Substitutions in a nanobody against a Runella VapC family toxin

The target was a VapC family toxin of a type II toxin-antitoxin system from Runella: MKYLLDTHALIWFMRGDAMLSEKAKKIILTDFQNCYVSLASFWEMSIKSSLNKLDLGLPFIEAENWALENGLSNFLKVEMEHINKLSQLPFHHRDPFDRTLIAQALTENLSIITKEKLFEEYGVTRIW

The starting nanobody, numbered sequentially along its chain: QVQLVETGGGLVQPGGSLRLSCTASGFNFGNFIMNWVRQAPGKGLEWLSSIIMFAGFTLYADSVKGRFTISRDNAKNTLYLQMNSLQPDDTAVYFCAKLSYTNSRQYFAYWGQGTQVTVSS

Here is the predicted structure of the unmutated complex.
Amino acid sequence: MKYLLDTHALIWFMRGDAMLSEKAKKIILTDFQNCYVSLASFWEMSIKSSLNKLDLGLPFIEAENWALENGLSNFLKVEMEHINKLSQLPFHHRDPFDRTLIAQALTENLSIITKEKLFEEYGVTRIW
Amino acid sequence: QVQLVETGGGLVQPGGSLRLSCTASGFNFGNFIMNWVRQAPGKGLEWLSSIIMFAGFTLYADSVKGRFTISRDNAKNTLYLQMNSLQPDDTAVYFCAKLSYTNSRQYFAYWGQGTQVTVSS
């Protein structure tokens, strides 16, 4: 099974935050070769950093290297196929980054590691 | 050059306690997820525990949960394992470990020489 981390799961993993579930922790630590991180999540984090609203425990500029050093090496670019899928999603919520992640997960056949149950309304497999 | 040096092993009676230390050098210790693993005589490696940068973000194998506590001191580049309620089947060589990777991004575990823990009456 292959997994896409949502942005909060990625941030909580990088921070070592207790909000990350035990199941998510185990998957990311032990099955990291099947874990994916979207550039959409790094984009969202960059915006939060520019607003002084990102608490990562390290500078944002070091986030990519930290991920690589700790086993998260599968980065998804945002492709037109994902953008086309996004245009077809129902509006269960408004977060454009979450909707991009959902579109990528549907297109790439990935489960999503996320605390947000609303993701299931889009037909993705949610892991928490 | 990456080095991990485990110390603090020894002989202890059943029910006893030991505290293991792992001193790290040659990498930015505070940025790495650190692990304890062990190898009992004639057995493969068993993962015991992981710790990420901030205190409280830990994961334990069921076999040691509630008895062992992983911790770290990033200012001293040192990883710890507090082991309580030790039993004879905890007898093993104990290693601290981190992920490393090749130039082709293939990941492998890197560990030190280990420290022997023997639990016997």

All structures and effects described here came from computation, and none was measured in the laboratory.

1. The first candidate changed binder arginine 105 to glycine and tyrosine 107 to tryptophan, and was predicted to bind far worse. In CDR3, Tyr107 had rested against target Phe32, Gly71 and Ser73 and hydrogen-bonded to the backbone of Leu68, which Arg105 only grazed. Tryptophan is bulkier and lacks tyrosine's hydroxyl, so it may have fitted poorly, but the candidate could not be placed reliably.

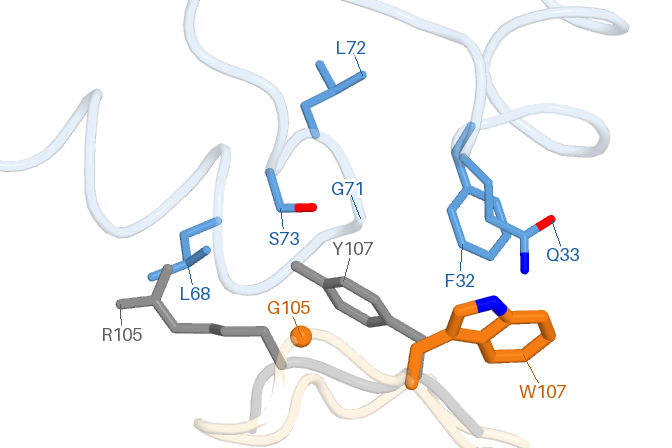
Tyrosine 107 to tryptophan and arginine 105 to glycine near target Phe32, Leu68 and Gly71, with old side chains gray, new ones orange and target residues blue. These views use one predicted model apiece and draw its polar contacts as dashes; the text goes by what most predictions agree on, which may be fewer bonds.

2. Changing isoleucine 33 to tyrosine and tyrosine 107 to histidine brought a large predicted loss. Ile33, in CDR1, had nestled among target Phe13, Leu29, Trp66 and Asn70. This mostly hydrophobic patch may lack room for tyrosine, although the new binding mode was uncertain and either substitution could have been responsible.

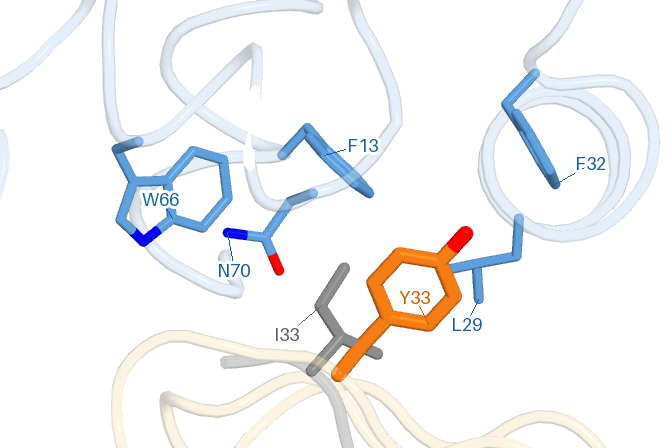
Isoleucine 33 to tyrosine among target Phe13, Leu29, Trp66 and Asn70.

3. Isoleucine 33 to histidine, with tyrosine 101 to histidine, was predicted to be strongly deleterious. No dependable complex emerged. Tyr101 in CDR3 had only brushed target Leu68 and Glu69, so the likelier cause was putting a polar ring into the hydrophobic surroundings of binder Ile33.

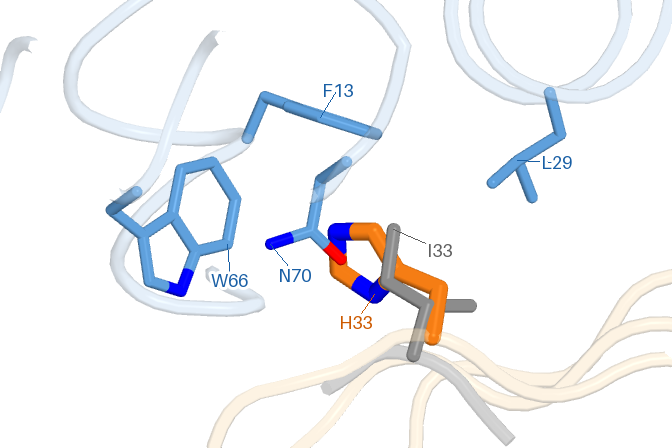
Isoleucine 33 to histidine beside target Phe13, Leu29 and Trp66.

4. With phenylalanine 54 to glycine and tyrosine 107 to glycine, the modelled interface deteriorated sharply. Phe54 in CDR2 had made marginal contact with target Arg15 and Gly57, while Tyr107 was more closely engaged. Removing both rings may have cost contact surface and loosened the loops, but the model was too uncertain to tell.

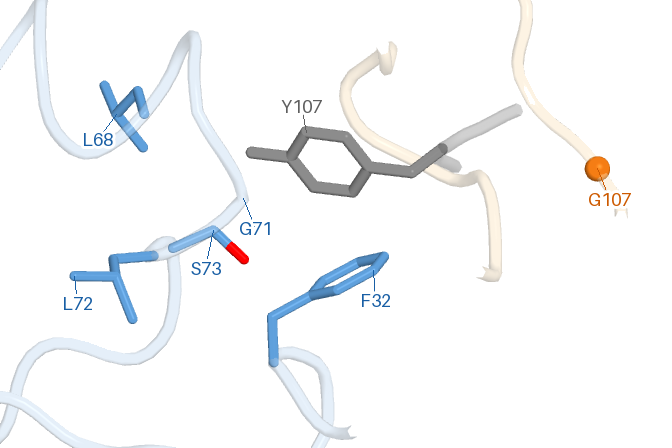
Tyrosine 107 to glycine near target Phe32, Gly71 and Ser73, with the candidate laid onto the earlier design's pose.

5. Glycine 56 to asparagine and tyrosine 101 to arginine gave a predicted gain, and this candidate replaced the starting design as the running best. Position 56 in CDR2 made no consistent target contact with either residue. Arg101 settled against target Leu68, which tyrosine had only skimmed. Arginine's long, flexible stem can cover a hydrophobic neighbour, a plausible contribution, though the substitutions were not tested separately.

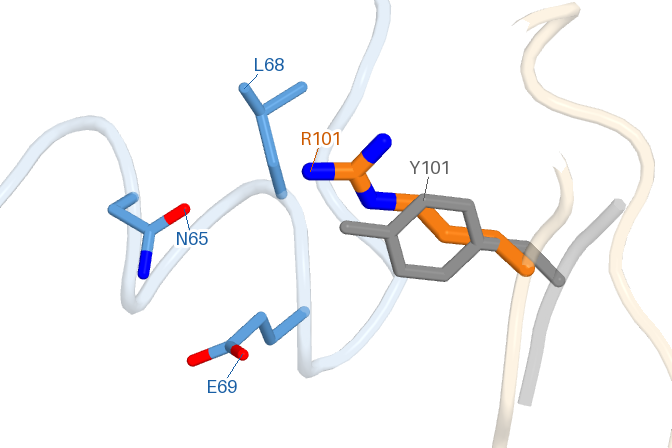
Tyrosine 101 to arginine beside target Asn65, Leu68 and Glu69.

6. A candidate combining methionine 53 to proline, serine 100 to glycine and tyrosine 107 to glycine was predicted to bind worse. Pro53 gave up light contacts with target Met14 and Trp66, while Gly100 came just within reach of Leu68 and Glu69. Gly107 lost the tyrosine's packing and hydrogen bond. New contacts, including binder Trp47 with target Thr30 and binder Phe54 with target Trp66, apparently did not compensate.

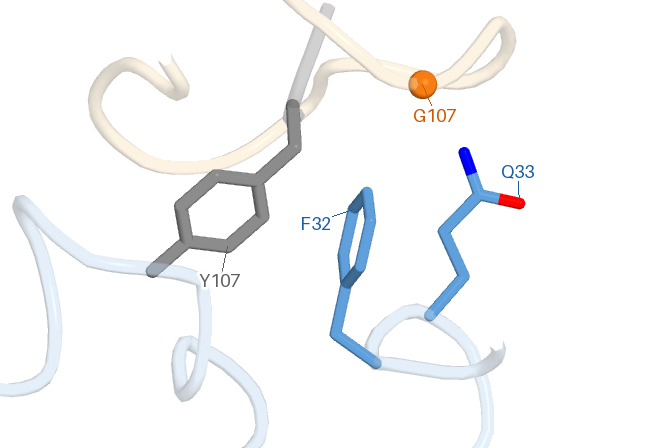
Tyrosine 107 to glycine near target Phe32 and Gln33, with the old binder laid onto the new pose.

7. Isoleucine 52 to alanine, phenylalanine 57 to arginine and tyrosine 107 to leucine together produced a large predicted loss. In CDR2, Ile52 had met target Phe13, and Phe57 had lain across target Gly16, Asp17, Leu20 and Lys25. Alanine offers less hydrophobic surface and arginine might be repelled by Lys25, but no trustworthy structure was available to support either explanation.

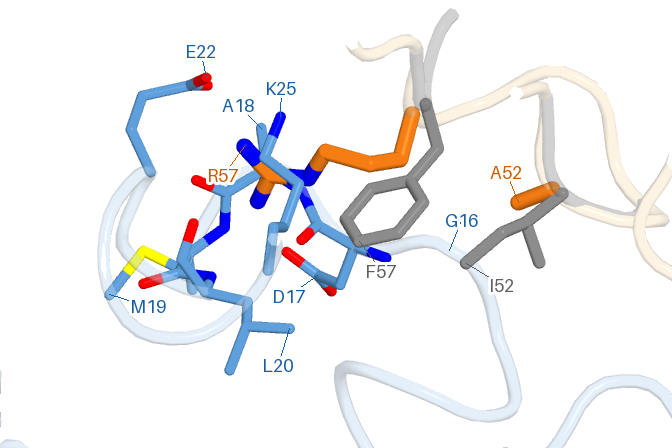
Phenylalanine 57 to arginine and isoleucine 52 to alanine near target Gly16, Asp17 and Lys25, with the candidate laid onto the earlier design's pose.

8. The combination of glycine 30 to serine, phenylalanine 32 to serine and phenylalanine 57 to serine was predicted to be neutral and was not kept. Binder position 30 still had no stable partner, and position 32 exchanged packing against target Glu69 for a faint contact with Asn70. Ser57 retained only target Gly16, which binder Ile52 now also reached. Both aromatic rings therefore seemed dispensable here.

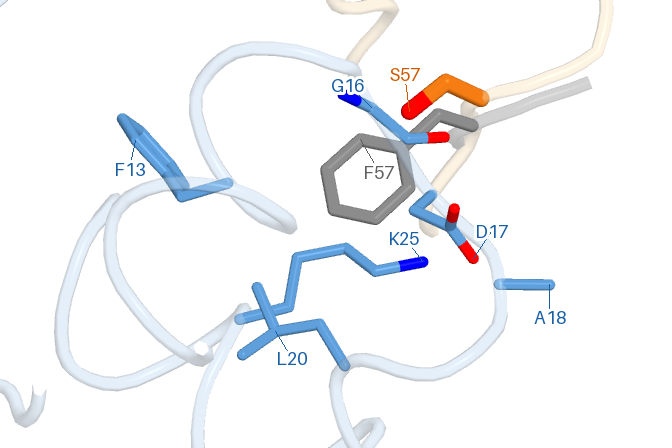
Phenylalanine 57 to serine beside target Gly16, Asp17, Leu20 and Lys25.

9. After phenylalanine 32 to tryptophan, serine 50 to threonine and leucine 59 to threonine, the nanobody was predicted to bind far worse. Its Phe32 had contacted target Glu69, while in CDR2 Ser50 had grazed target Leu29 and Leu59 had covered Lys26 and Leu29. Threonine, shorter and more polar than leucine, may cover that helix poorly, although the candidate's position on the target remained unresolved.

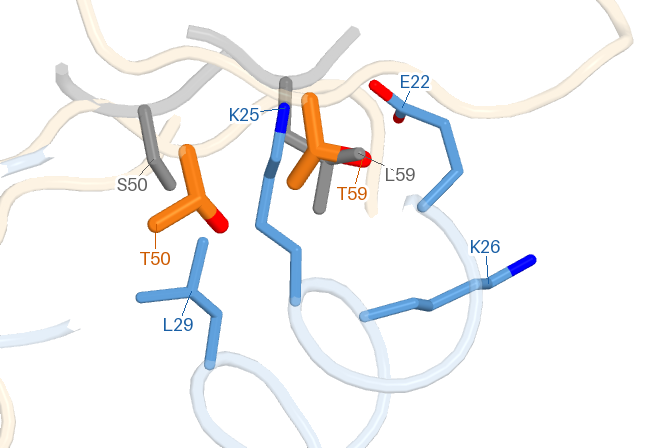
Leucine 59 to threonine and serine 50 to threonine near target Lys26 and Leu29.

10. With asparagine 31 to arginine, phenylalanine 32 to serine and phenylalanine 57 to serine, the modelled interface improved, giving a new running best. Arg31 in CDR1 preserved the backbone hydrogen bonds to target Trp66 and Asn70, and added contact with Leu58 and a salt bridge to Glu62. Ser32 lightly met target Asn70, and Ser57 hydrogen-bonded to target Lys25. Because both serines had appeared in neutral candidate 8, arginine's reach and charge were the likeliest explanation, although that candidate also differed at position 30.

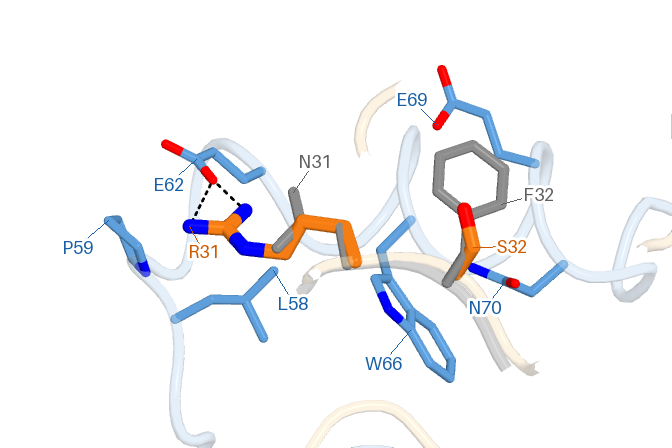
Asparagine 31 to arginine and phenylalanine 32 to serine near target Leu58, Glu62, Trp66 and Asn70.

11. Changing isoleucine 52 to phenylalanine, phenylalanine 54 to leucine and tyrosine 107 to leucine was predicted to be deleterious. Phe52 reached target Gly16 and Lys25 but left Trp66, and Leu54 lost target Gly57. Leu107 maintained the tyrosine's packing without its hydrogen bond. Binder Arg31 also lost its packing and its bond to target Asn70, suggesting a shift that a new salt bridge from binder Lys65 to target Glu22 could not offset.

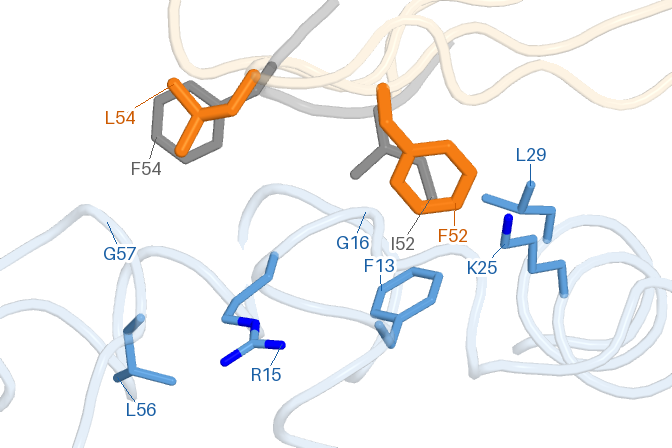
Isoleucine 52 to phenylalanine and phenylalanine 54 to leucine near target Phe13, Arg15 and Leu29.

12. Leucine 99 to proline, serine 100 to glycine and tyrosine 107 to glycine were jointly predicted to be beneficial and were carried forward. Pro99 in CDR3 kept contact with target Phe32 and added Asn70, while both glycines touched the target only lightly. Binder Arg101 gained a hydrogen bond to target Asn65, though binder Ser57 lost its bond to Lys25. The same glycines had accompanied a loss in candidate 6, so their effect probably depended on context, perhaps on a loop shape set by the rigid proline.

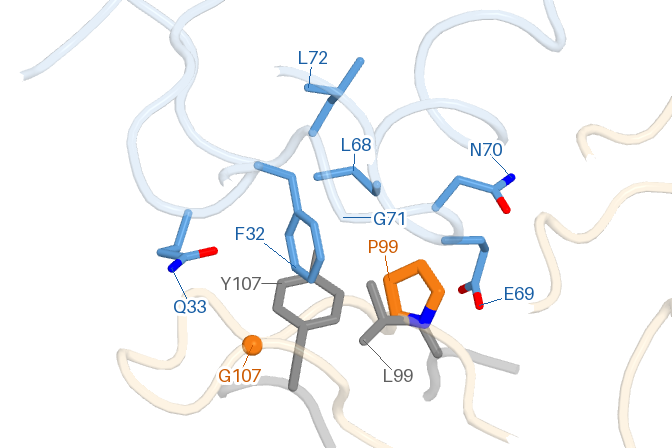
Leucine 99 to proline and tyrosine 107 to glycine near target Phe32, Gln33 and Asn70.

13. Isoleucine 52 to methionine and methionine 53 to proline yielded a predicted gain and entered the running best. Met52 held on to target Phe13 and traded Leu29 for Trp66, which position 53 continued to contact. Nearby, binder Phe54 moved from target Arg15 to Trp66, Ala55 met target Gly16, and Ser57 recovered its bond to target Lys25. A pliable side chain beside a stiffened backbone may have seated CDR2 more closely.

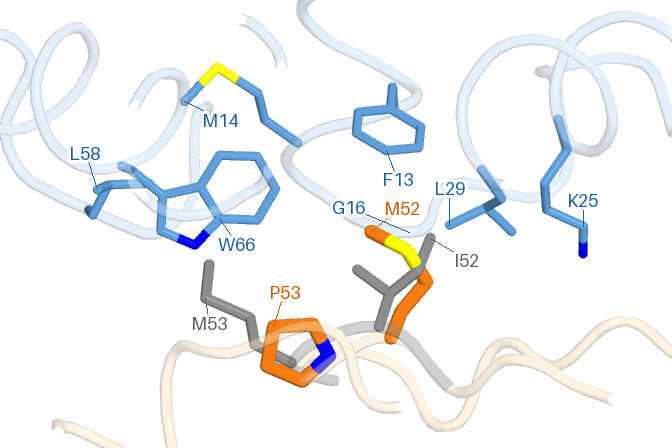
Isoleucine 52 to methionine and methionine 53 to proline near target Phe13, Leu29 and Trp66.

14. Serine 50 to phenylalanine with glycine 100 to valine made the modelled interface deteriorate severely. Phe50 reached target Lys25 as well as Leu29, and Val100 made the same faint contacts as glycine. However, binder Thr58 lost its backbone hydrogen bond to Lys25, and binder Leu59 and Pro99 parted from target Leu29 and Phe32, respectively. The added bulk may have wedged the surfaces apart.

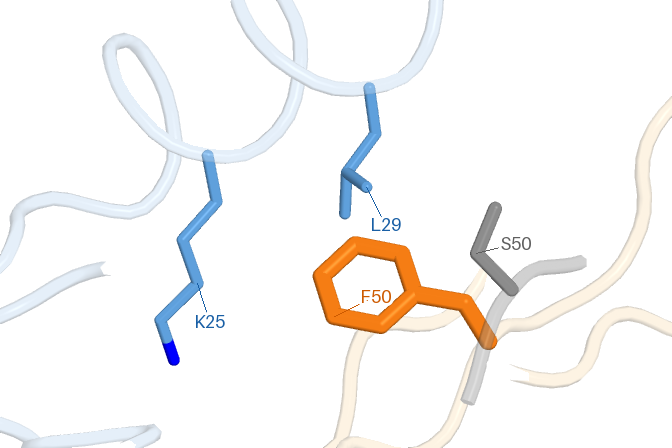
Serine 50 to phenylalanine beside target Lys25 and Leu29.

15. Arginine 31 to isoleucine, serine 32 to asparagine and alanine 55 to glycine left predicted binding about unchanged, so the running best stood. Ile31 lost target Leu58 and the Glu62 salt bridge, but still lay against Trp66 and kept its backbone bonds. Asn32 remained peripheral, and Gly55 loosened contact with target Gly16. The contacts did not explain why these losses cost so little, but the salt bridge appeared optional here.

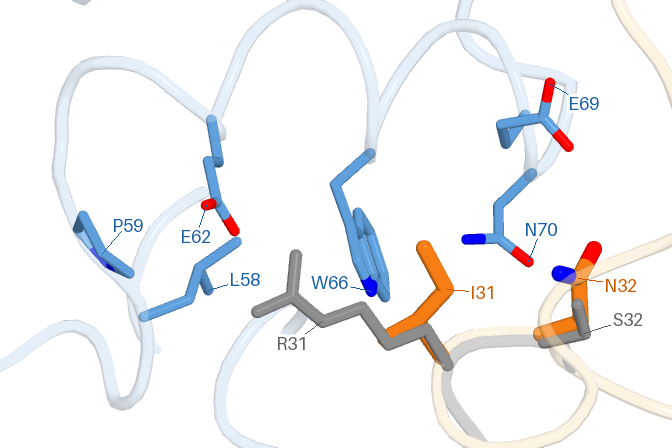
Arginine 31 to isoleucine and serine 32 to asparagine near target Glu62, Trp66 and Asn70.

16. The pairing of serine 50 to threonine and glycine 100 to tyrosine was predicted to be highly deleterious. Thr50 still met target Leu29, whereas Tyr100 left the glycine's neighbours and merely brushed target Phe32. Binder Arg31, Met52 and Ser57 lost contact with target Leu58, Trp66 and Gly16, respectively, while other contacts formed. As in candidate 14, enlarging positions 50 and 100 together seemed to disturb the wider fit.

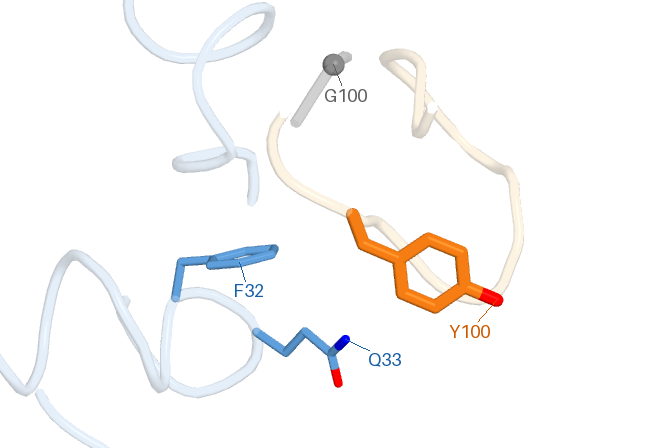
Glycine 100 to tyrosine near target Phe32 and Gln33, with the old binder laid onto the new pose.

17. A candidate carrying serine 32 to proline, isoleucine 33 to phenylalanine and asparagine 103 to threonine was predicted to bind much worse. Phe33 reached target Phe32 but lost Phe13 and Trp66. Pro32 stayed marginal, and Thr103 in CDR3 had no lasting contact. Binder Arg31 gained a salt bridge to target Glu69 but lost its backbone bond to Trp66. The larger ring, the proline or both may have displaced CDR1.

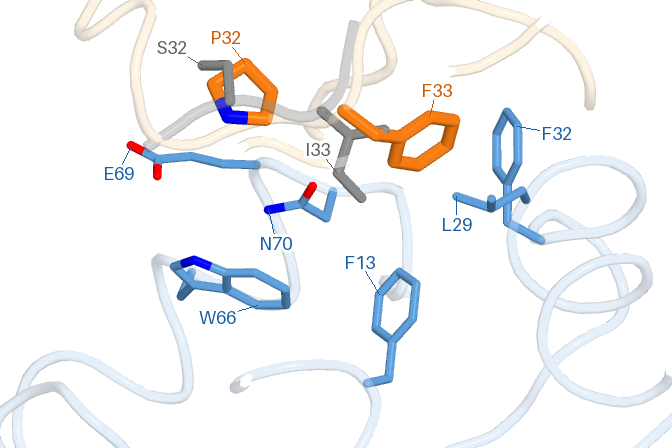
Isoleucine 33 to phenylalanine and serine 32 to proline near target Phe13, Phe32 and Trp66.

Candidate 13 was the best overall and was predicted to bind far better than the starting nanobody, with a confidently modelled interface: QVQLVETGGGLVQPGGSLRLSCTASGFNFGRSIMNWVRQAPGKGLEWLSSIMPFANSTLYADSVKGRFTISRDNAKNTLYLQMNSLQPDDTAVYFCAKPGRTNSRQGFAYWGQGTQVTVSS

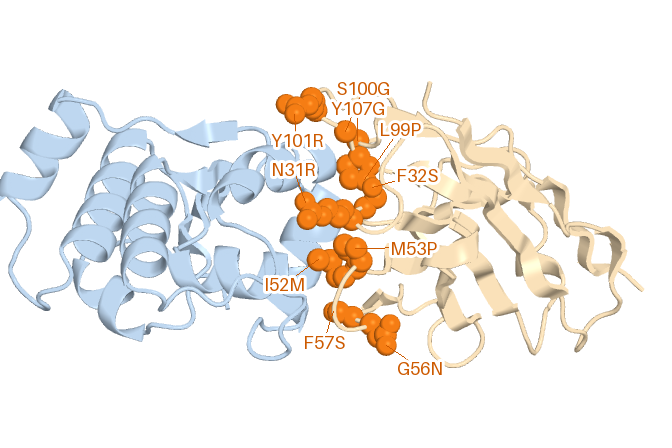
The final complex, with the target pale blue, the binder pale orange and side chains that differ from the start as orange spheres.

The predictions favored a binder that covered the hydrophobic patch of target Phe13, Leu29 and Trp66. Binder Ile33 sat at its centre, with Met52, Pro53 and Phe54 supplying nonpolar surface around Trp66, and Leu59 covering Leu29. Backbone hydrogen bonds from binder positions 31, 33 and 58 tied these loops to the target, while Pro99 and Phe108 lay against target Phe32.

Around that core, the models favored long, positively charged side chains at binder positions 31 and 101, facing target Glu62 and Glu69, although isoleucine was tolerated at 31. Small residues sufficed at binder positions 32 and 57, and glycine at 107 featured in a gain only alongside Pro99. The predictions argued against rings at position 33 and against enlarging positions 50 and 100 together, with the caution that every such substitution was tried in combination with others.